Fitting a helical minibinder to a replication factor A domain

A helical binder has to meet this site across strands, loops and a short stretch of helix, where greasy side chains lie among acidic and basic ones. The chemical problem is to cover nonpolar surface without burying a charge that has no partner. The target was a replication factor A C-terminal domain-containing protein from the grasses (Poaceae), and the binder was an 80-residue miniprotein.

Target sequence: MPLAACTAGGDGGAAATWTPPFCTIMAVDTSDFSYLSCPRCELALPDGAVSCFACGGGGGGGQPAPTRVYRLLLSLATHDRVVPVVLFNRAARTLMGCPADDLARFFAAHPGSARAAAEALRGEMCRVVLRAPARNKRSTGAADERLRVVSVVPLRDSFRPIVDALRMLYPRS

Starting binder: ILRVYVEALIRNIVKEIASLKDEEDIEAFKEMLSELEEILEKLEKGDVSKEEYEELKSQVLEVQDRMVNKIDEIKRRSRQ

In silico complex, binder last:
């Protein structure tokens, strides 16, 4: 089972959590911020997939279309260190304010908007709850080696999700 | 590292001030901003001793605590 949007459900083992006092978003990698997932079994699917290969084995028609879920890579800074982390759907939507599909469409429609999103997030101070990476021997991606953000709460009362800022910057292309 | 963290705090305070209406709240954040800007200036000079660096770090964490407490206070008042 891939560690997509249900990483919270996969923490039934001895995975540790930690809560640094505060952190700032130092860098946001928007080049590979999401992946396709099966809405039924949550398996990560290759880009371009039109169905889940694991769920399609015996069924008739009616397989649900894959959905795009977040796998957002960030670098967080505390007062004394830089911590590479990954945000999946729940935590990432707190910052972005929209589903991954919507953000992907926005970035495709507005060249430069991914850079603007990263810049708008840089410097935001947040409280976070971090969990150790899953100890999955088959995981080889950069996201699997990073601490996982279980929750992220921006410090500013005036924080608005990034999609709102992008809509102000790109009302029409 | 500490310089980047101070710059982030400053950026957050500036954004918070822009959204505030209460004059006492604005002045409290402006006071914190001024303290952070003085700290940042000292860090940018680059001639800070190890002892001065630890003192500046302690000052930054103290301003951070005041900032968080003030934001929590504002949140409590808006809930009526």
């Amino acid at each position: 089972m891939p560690l997509a949007a249900c990483t919270a459900g996969g923490d039934g083992g001895a995975a540790a959590t930690w809560t640094p006092p505060f952190c700032t978003i130092m860098a946001v990698d928007t080049s590979d911020f999401s992946y396709l997932s099966c809405p039924r079994c949550e398996l990560a699917l290759p880009d371009g997939a039109v169905s889940c290969f694991a769920c399609g084995g015996g069924g008739g028609g009616g397989q649900p279309a894959p959905t795009r879920v977040y796998r957002l890579l960030l670098s967080l800074a505390t007062h004394d260190r830089v911590v590479p982390v990954v945000l999946f759907n729940r935590a990432a939507r707190t910052l972005m304010g929209c589903p991954a599909d919507d953000l992907a469409r926005f970035f495709a429609a507005h060249p430069g908007s991914a850079r603007a999103a990263a810049e708008a997030l840089r410097g935001e101070m947040c409280r976070v709850v971090l969990r150790a990476p899953a100890r999955n021997k088959r995981s080889t991606g950069a996201a699997d080696e990073r601490l996982r953000v279980v929750s992220v709460v921006p410090l500013r009362d005036s924080f608005r999700p990034i999609v709102d800022a992008l809509r102000m910057l790109y009302p029409r292309s | 590292i500490l310089r980047v963290y101070v710059e982030a705090l400053i950026r957050n305070i500036v954004k918070e001030i822009a959204s505030l209406k209460d004059e006492e709240d604005i002045e409290a954040f402006k006071e914190m901003l001024s303290e952070l800007e003085e700290i940042l200036e000292k860090l940018e000079k680059g001639d800070v001793s190890k002892e001065e660096y630890e003192e500046l770090k302690s000052q930054v964490l103290e301003v951070q605590d005041r900032m968080v407490n003030k934001i929590d206070e504002i949140k409590r008042r808006s809930r009526q």

All the structures and binding outcomes here came from computation, and none was measured. Each step altered the current lead, the best design up to that point, and was compared with it. The starting binder had no reliably modelled position on the target.

The first step, K57E in the binder's third helix, made a better predicted binder. The model now settled on a pose, with E57 lying against target H79 and hydrogen bonding to it. An acid can accept a hydrogen bond from histidine, which may have outweighed the like charge of target D80 nearby. The change was kept.

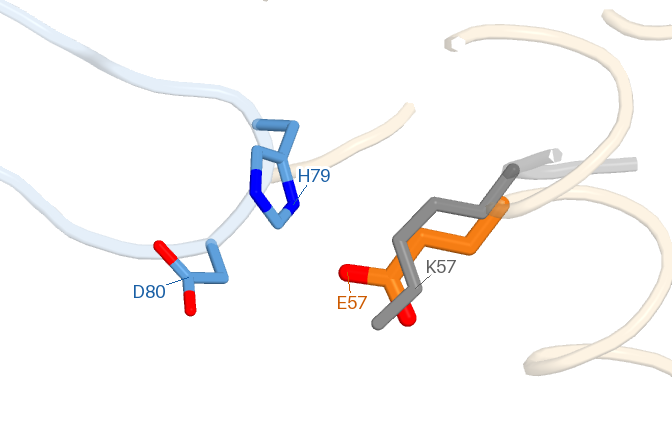
K57E beside target H79 and D80, with the old side chain gray, the new one orange and target residues blue. Throughout, dashed lines are the polar contacts of just the one model drawn; the text follows the consensus of the predictions, so the two can differ.

E57W, at the same position, ranked lower. Tryptophan removed the carboxylate that had bonded to target H79, and the pose became uncertain again. Since neither lysine nor tryptophan gave a dependable pose, the acid itself seemed useful, and E57 stayed.

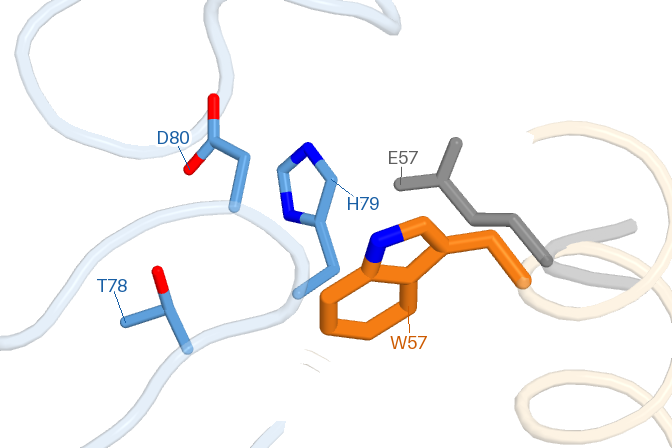
E57W with target T78, H79 and D80.

With A8L, in the first helix, computed binding went up sharply. Alanine had touched target T24 and G123, and leucine reached M26 as well. Around it, binder Y5 moved from target M125 to A77, and binder R11 gained a salt bridge to E119 and contact with R122, while binder N12 lost its hold on M125 and R156. The larger nonpolar side chain probably filled a gap and reseated the helix. This became the current lead.

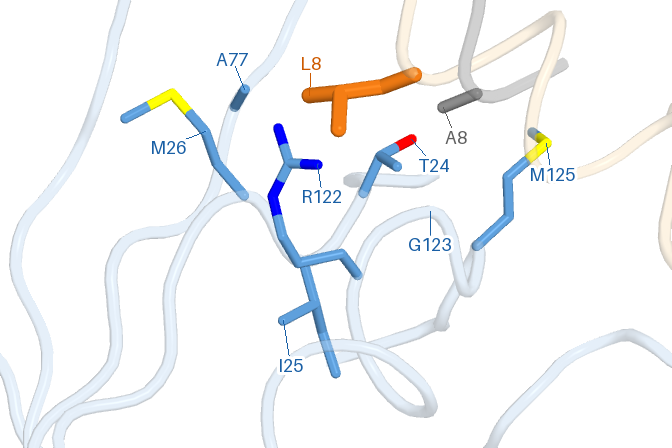
A8L among target T24, M26, R122 and G123.

I71M, in the third helix, was favored by the calculation. Isoleucine had rested on target L155, whereas the longer, more flexible methionine also reached R156. Binder N12 regained contact with R156, and binder V68 met L155. The extra reach plausibly helped both helices close on this target loop, and M71 was carried forward.

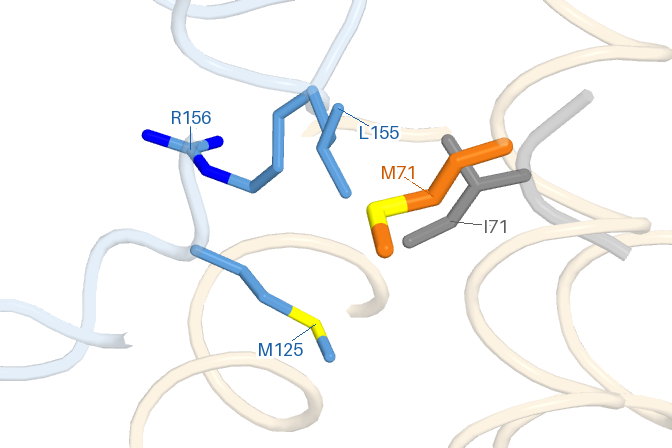
I71M near target M125, L155 and R156.

L61Y and Q64F, made together in the third helix, gave much weaker predicted binding. Tyrosine lost the contact that leucine had made with target H79, while phenylalanine pressed on target F22 and M125, which glutamine had only grazed. Binder M67 gained M125, but V68 came off L155 and M71 off R156. Added bulk may have shifted the helix, though neither change could be blamed alone. Both were dropped.

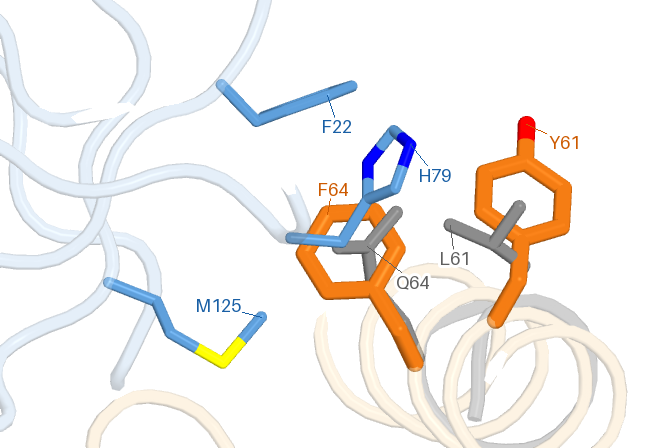
L61Y and Q64F with target F22, H79 and M125.

Computed binding fell steeply with E16R in the first helix. Both side chains lay against target R156, but the change put a positive charge beside that arginine. Binder N12 and K15 lost contact with R156, and L8 with G123. Repulsion was a likely cause, and the glutamate was retained.

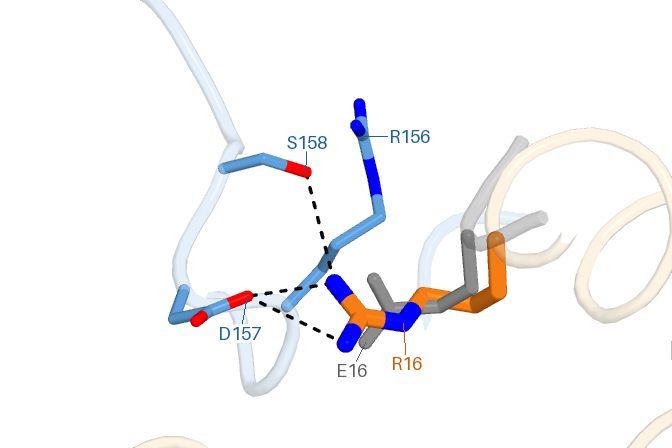
E16R beside target R156, D157 and S158.

L8P produced a far poorer predicted binder. Proline kept only target T24, giving up M26 and G123, and a new contact between binder M71 and target M125 did not compensate. Proline is short and lacks the backbone NH that a helix needs, so it probably harmed both the packing and the helix. Leucine stayed.

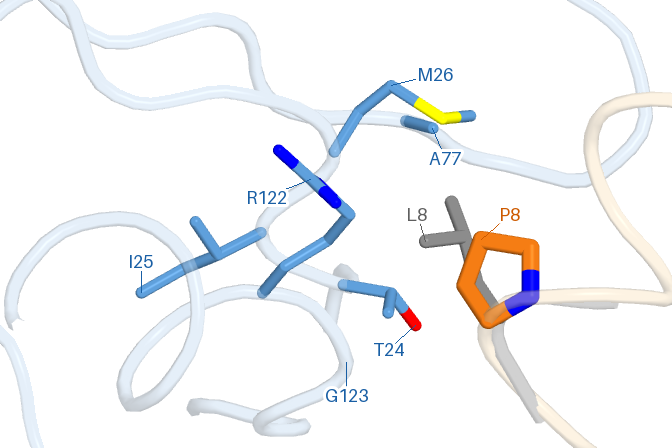
L8P with target T24, M26 and G123.

Y5F, in the first helix, left predicted binding about the same. Phenylalanine covered target A77, T78 and H79 just as tyrosine had, while binder M67 gained contact with target M125 and L9 lost it. The hydroxyl appeared dispensable, but with nothing gained the current lead kept Y5.

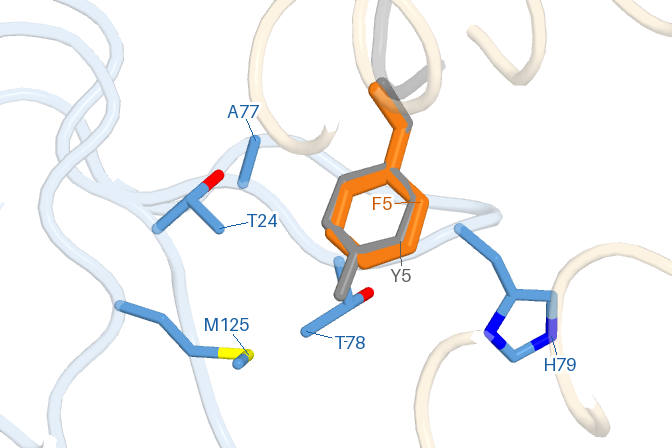
Y5F against target A77, T78 and H79.

The calculation was indifferent to S78N, near the end of the third helix. Asparagine preserved serine's hydrogen bond to target D157 and added some packing against it, and binder M71 picked up M125. Either small polar residue seemed adequate at this edge, and serine remained.

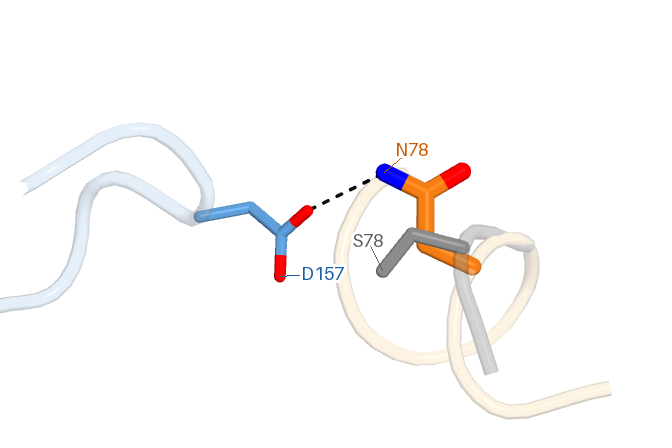
S78N beside target D157.

K75E, also in the third helix, ranked about level with the current lead. Lysine had hydrogen bonded to the backbone of target P154 and leaned on D157, whereas glutamate only brushed D157. That even a charge reversal was tolerated suggested these contacts contributed little. It was not adopted.

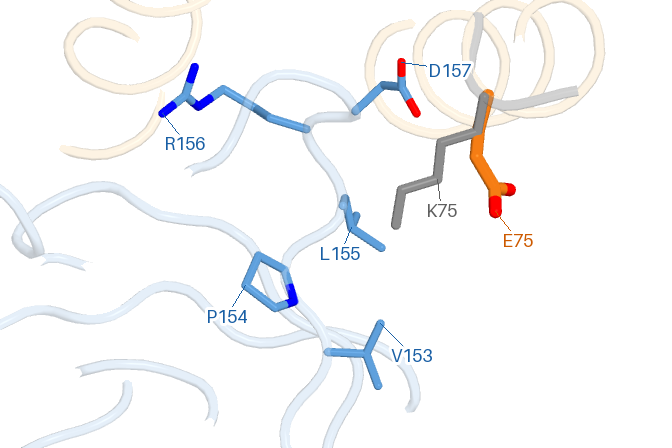
K75E near target P154 and D157.

The pairing of L9V in the first helix with I74M in the third was disfavored by the calculation. Valine still touched target M125, and methionine lost isoleucine's faint contact with D157. Binder L2 and Y5 gained contacts with H79 and T24, and N12 switched its backbone hydrogen bond from G123 to M125, but V68 left L155 and M71 left R156. Loosening at that loop may have mattered, although the two changes could not be separated. Neither was kept.

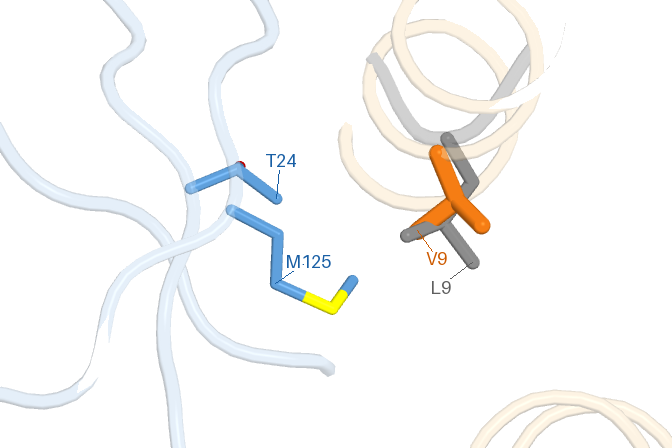
L9V with target T24 and M125.

I1Y, at the binder's N-terminus, ranked far lower. Isoleucine had touched target D80, while tyrosine spread over H79 through V82 and hydrogen bonded to the backbones of T78 and R81. Farther along, binder L8 lost G123 and N12 lost R156, though M71 gained M125. The richer local contacts did not explain the drop, unless seating the ring pulled the helix out of place. I1 stayed.

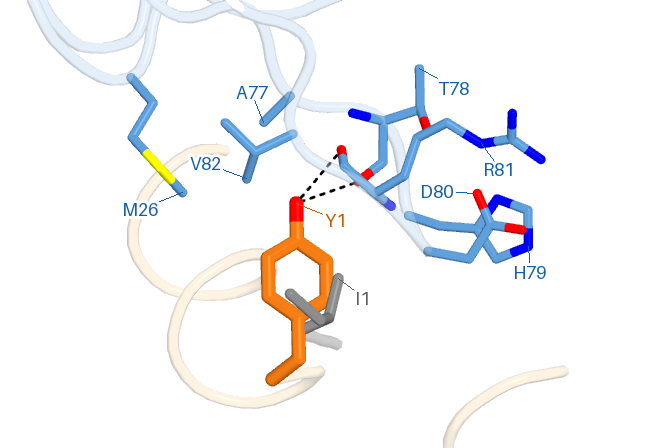
I1Y beside target T78, H79, D80, R81 and V82.

K75Q made no real difference to computed binding. Glutamine stayed against target D157 and traded lysine's hydrogen bond to the P154 backbone for one to the L155 backbone. Positive, negative and neutral side chains had now performed alike here, and lysine was left in place.

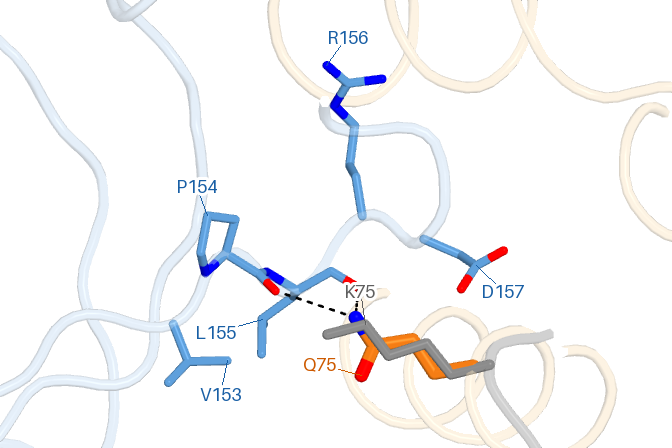
K75Q near target P154, L155 and D157.

Predicted binding was much weaker after L8A, a return to the starting residue. Alanine touched only target T24, losing M26 and G123, and a new contact from binder Y5 to T24 did not make up for it. Because alanine suits a helix well, this pointed to leucine's nonpolar volume as the source of its advantage. The reversion was discarded.

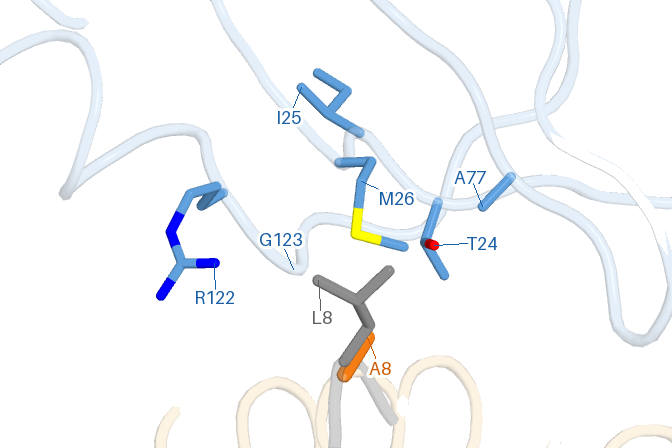
L8A with target T24, M26 and G123.

Y5L was strongly disfavored by the calculation. Leucine held target H79 but no longer reached A77 or T78, and binder E57 lost its hydrogen bond to H79, although M67 gained M125. Taken with the tolerance for phenylalanine, this suggested that a broad aromatic ring was needed to span the patch. Tyrosine was retained.

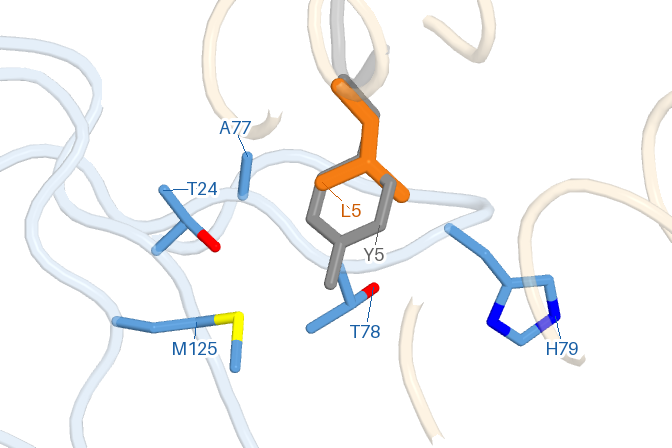
Y5L near target A77, T78 and H79.

L61K combined with Q64G ranked higher. Lysine lay against target H79 as leucine had, and glycine, like glutamine, scarcely touched F22 and M125. Binder M67 and M71 both gained contact with M125, while N12 lost its hydrogen bond to the G123 backbone. Less bulk may have let the third helix sit closer, which would fit the result with two aromatics here. Still, those methionine contacts had also appeared separately in poorer designs, and neither change was tested alone. Both entered the current lead.

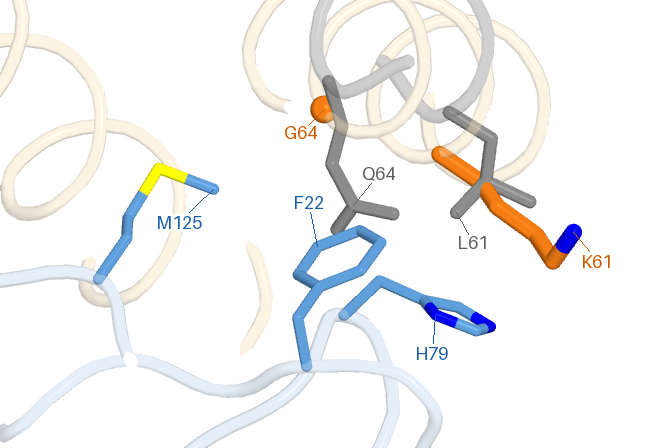
L61K and Q64G with target F22, H79 and M125.

Computed binding went down with R11Y in the first helix. Despite the like charge of target R122, arginine had formed a salt bridge with E119, hydrogen bonded to the backbones of E119 and R122, and packed against R122 and G123. Tyrosine kept only the packing on R122. A new salt bridge from binder E16 to target R156 apparently could not replace that polar network, so R11 stayed.

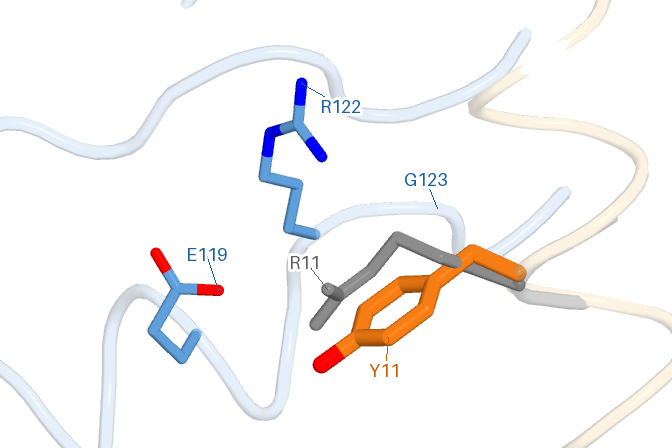
R11Y beside target E119, R122 and G123.

L8F together with I74R gave a poorer predicted binder. Phenylalanine touched the same target residues as leucine, T24, M26, R122 and G123, and arginine turned a faint contact with D157 into a salt bridge. Binder N12 and K75 gained hydrogen bonds to the target backbone, but E16 came near the like charge of D157, and R11 lost its bonds to E119 and its packing on R122. The ring may have crowded R11, one helical turn away, though the pairing left the cause open. Neither change was kept.

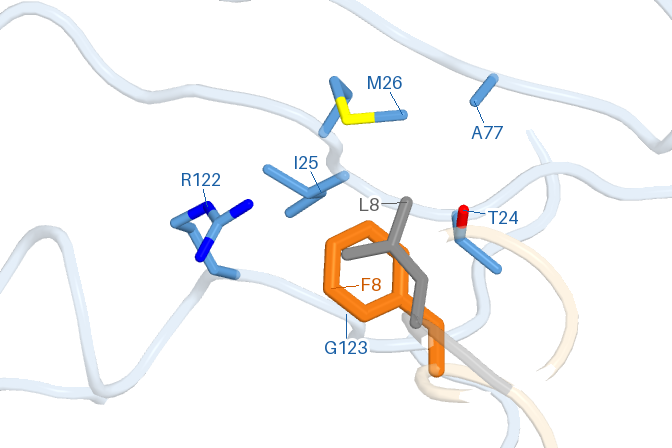
L8F among target T24, M26, R122 and G123.

The best design overall therefore carried A8L, K57E, L61K, Q64G and I71M. It was a far better predicted binder than the start, with a confidently modelled interface.

Final binder: ILRVYVELLIRNIVKEIASLKDEEDIEAFKEMLSELEEILEKLEKGDVSKEEYEELESQVKEVGDRMVNKMDEIKRRSRQ

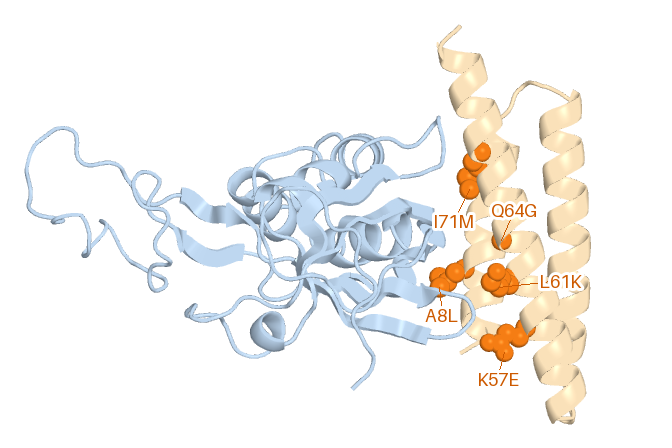
The final complex, with the target pale blue, the binder pale orange and side chains that differ from the start as orange spheres.

For this target, the predictions favored a first helix anchored by an aromatic ring at binder position 5, over target A77 to H79, and leucine at position 8, over T24, M26 and G123. They favored arginine at 11, paired with target E119, and glutamate over arginine at 16, beside R156. In the final model, binder K15 also formed a salt bridge with target E124, and D72 with R127, though neither was varied.

On the third helix, the preference was for glutamate at 57, against target H79, and methionine at 71, across M125, L155 and R156. Lysine at 61 and glycine at 64 were supported only as a pair, and positions 75 and 78 accepted the polar alternatives tried. The predictions argued against alanine or proline at 8, leucine at 5, tyrosine at 1 or 11, tryptophan at 57, and aromatics at 61 and 64 together. Extra contacts at one spot were a poor guide to predicted binding when others along the helices were lost.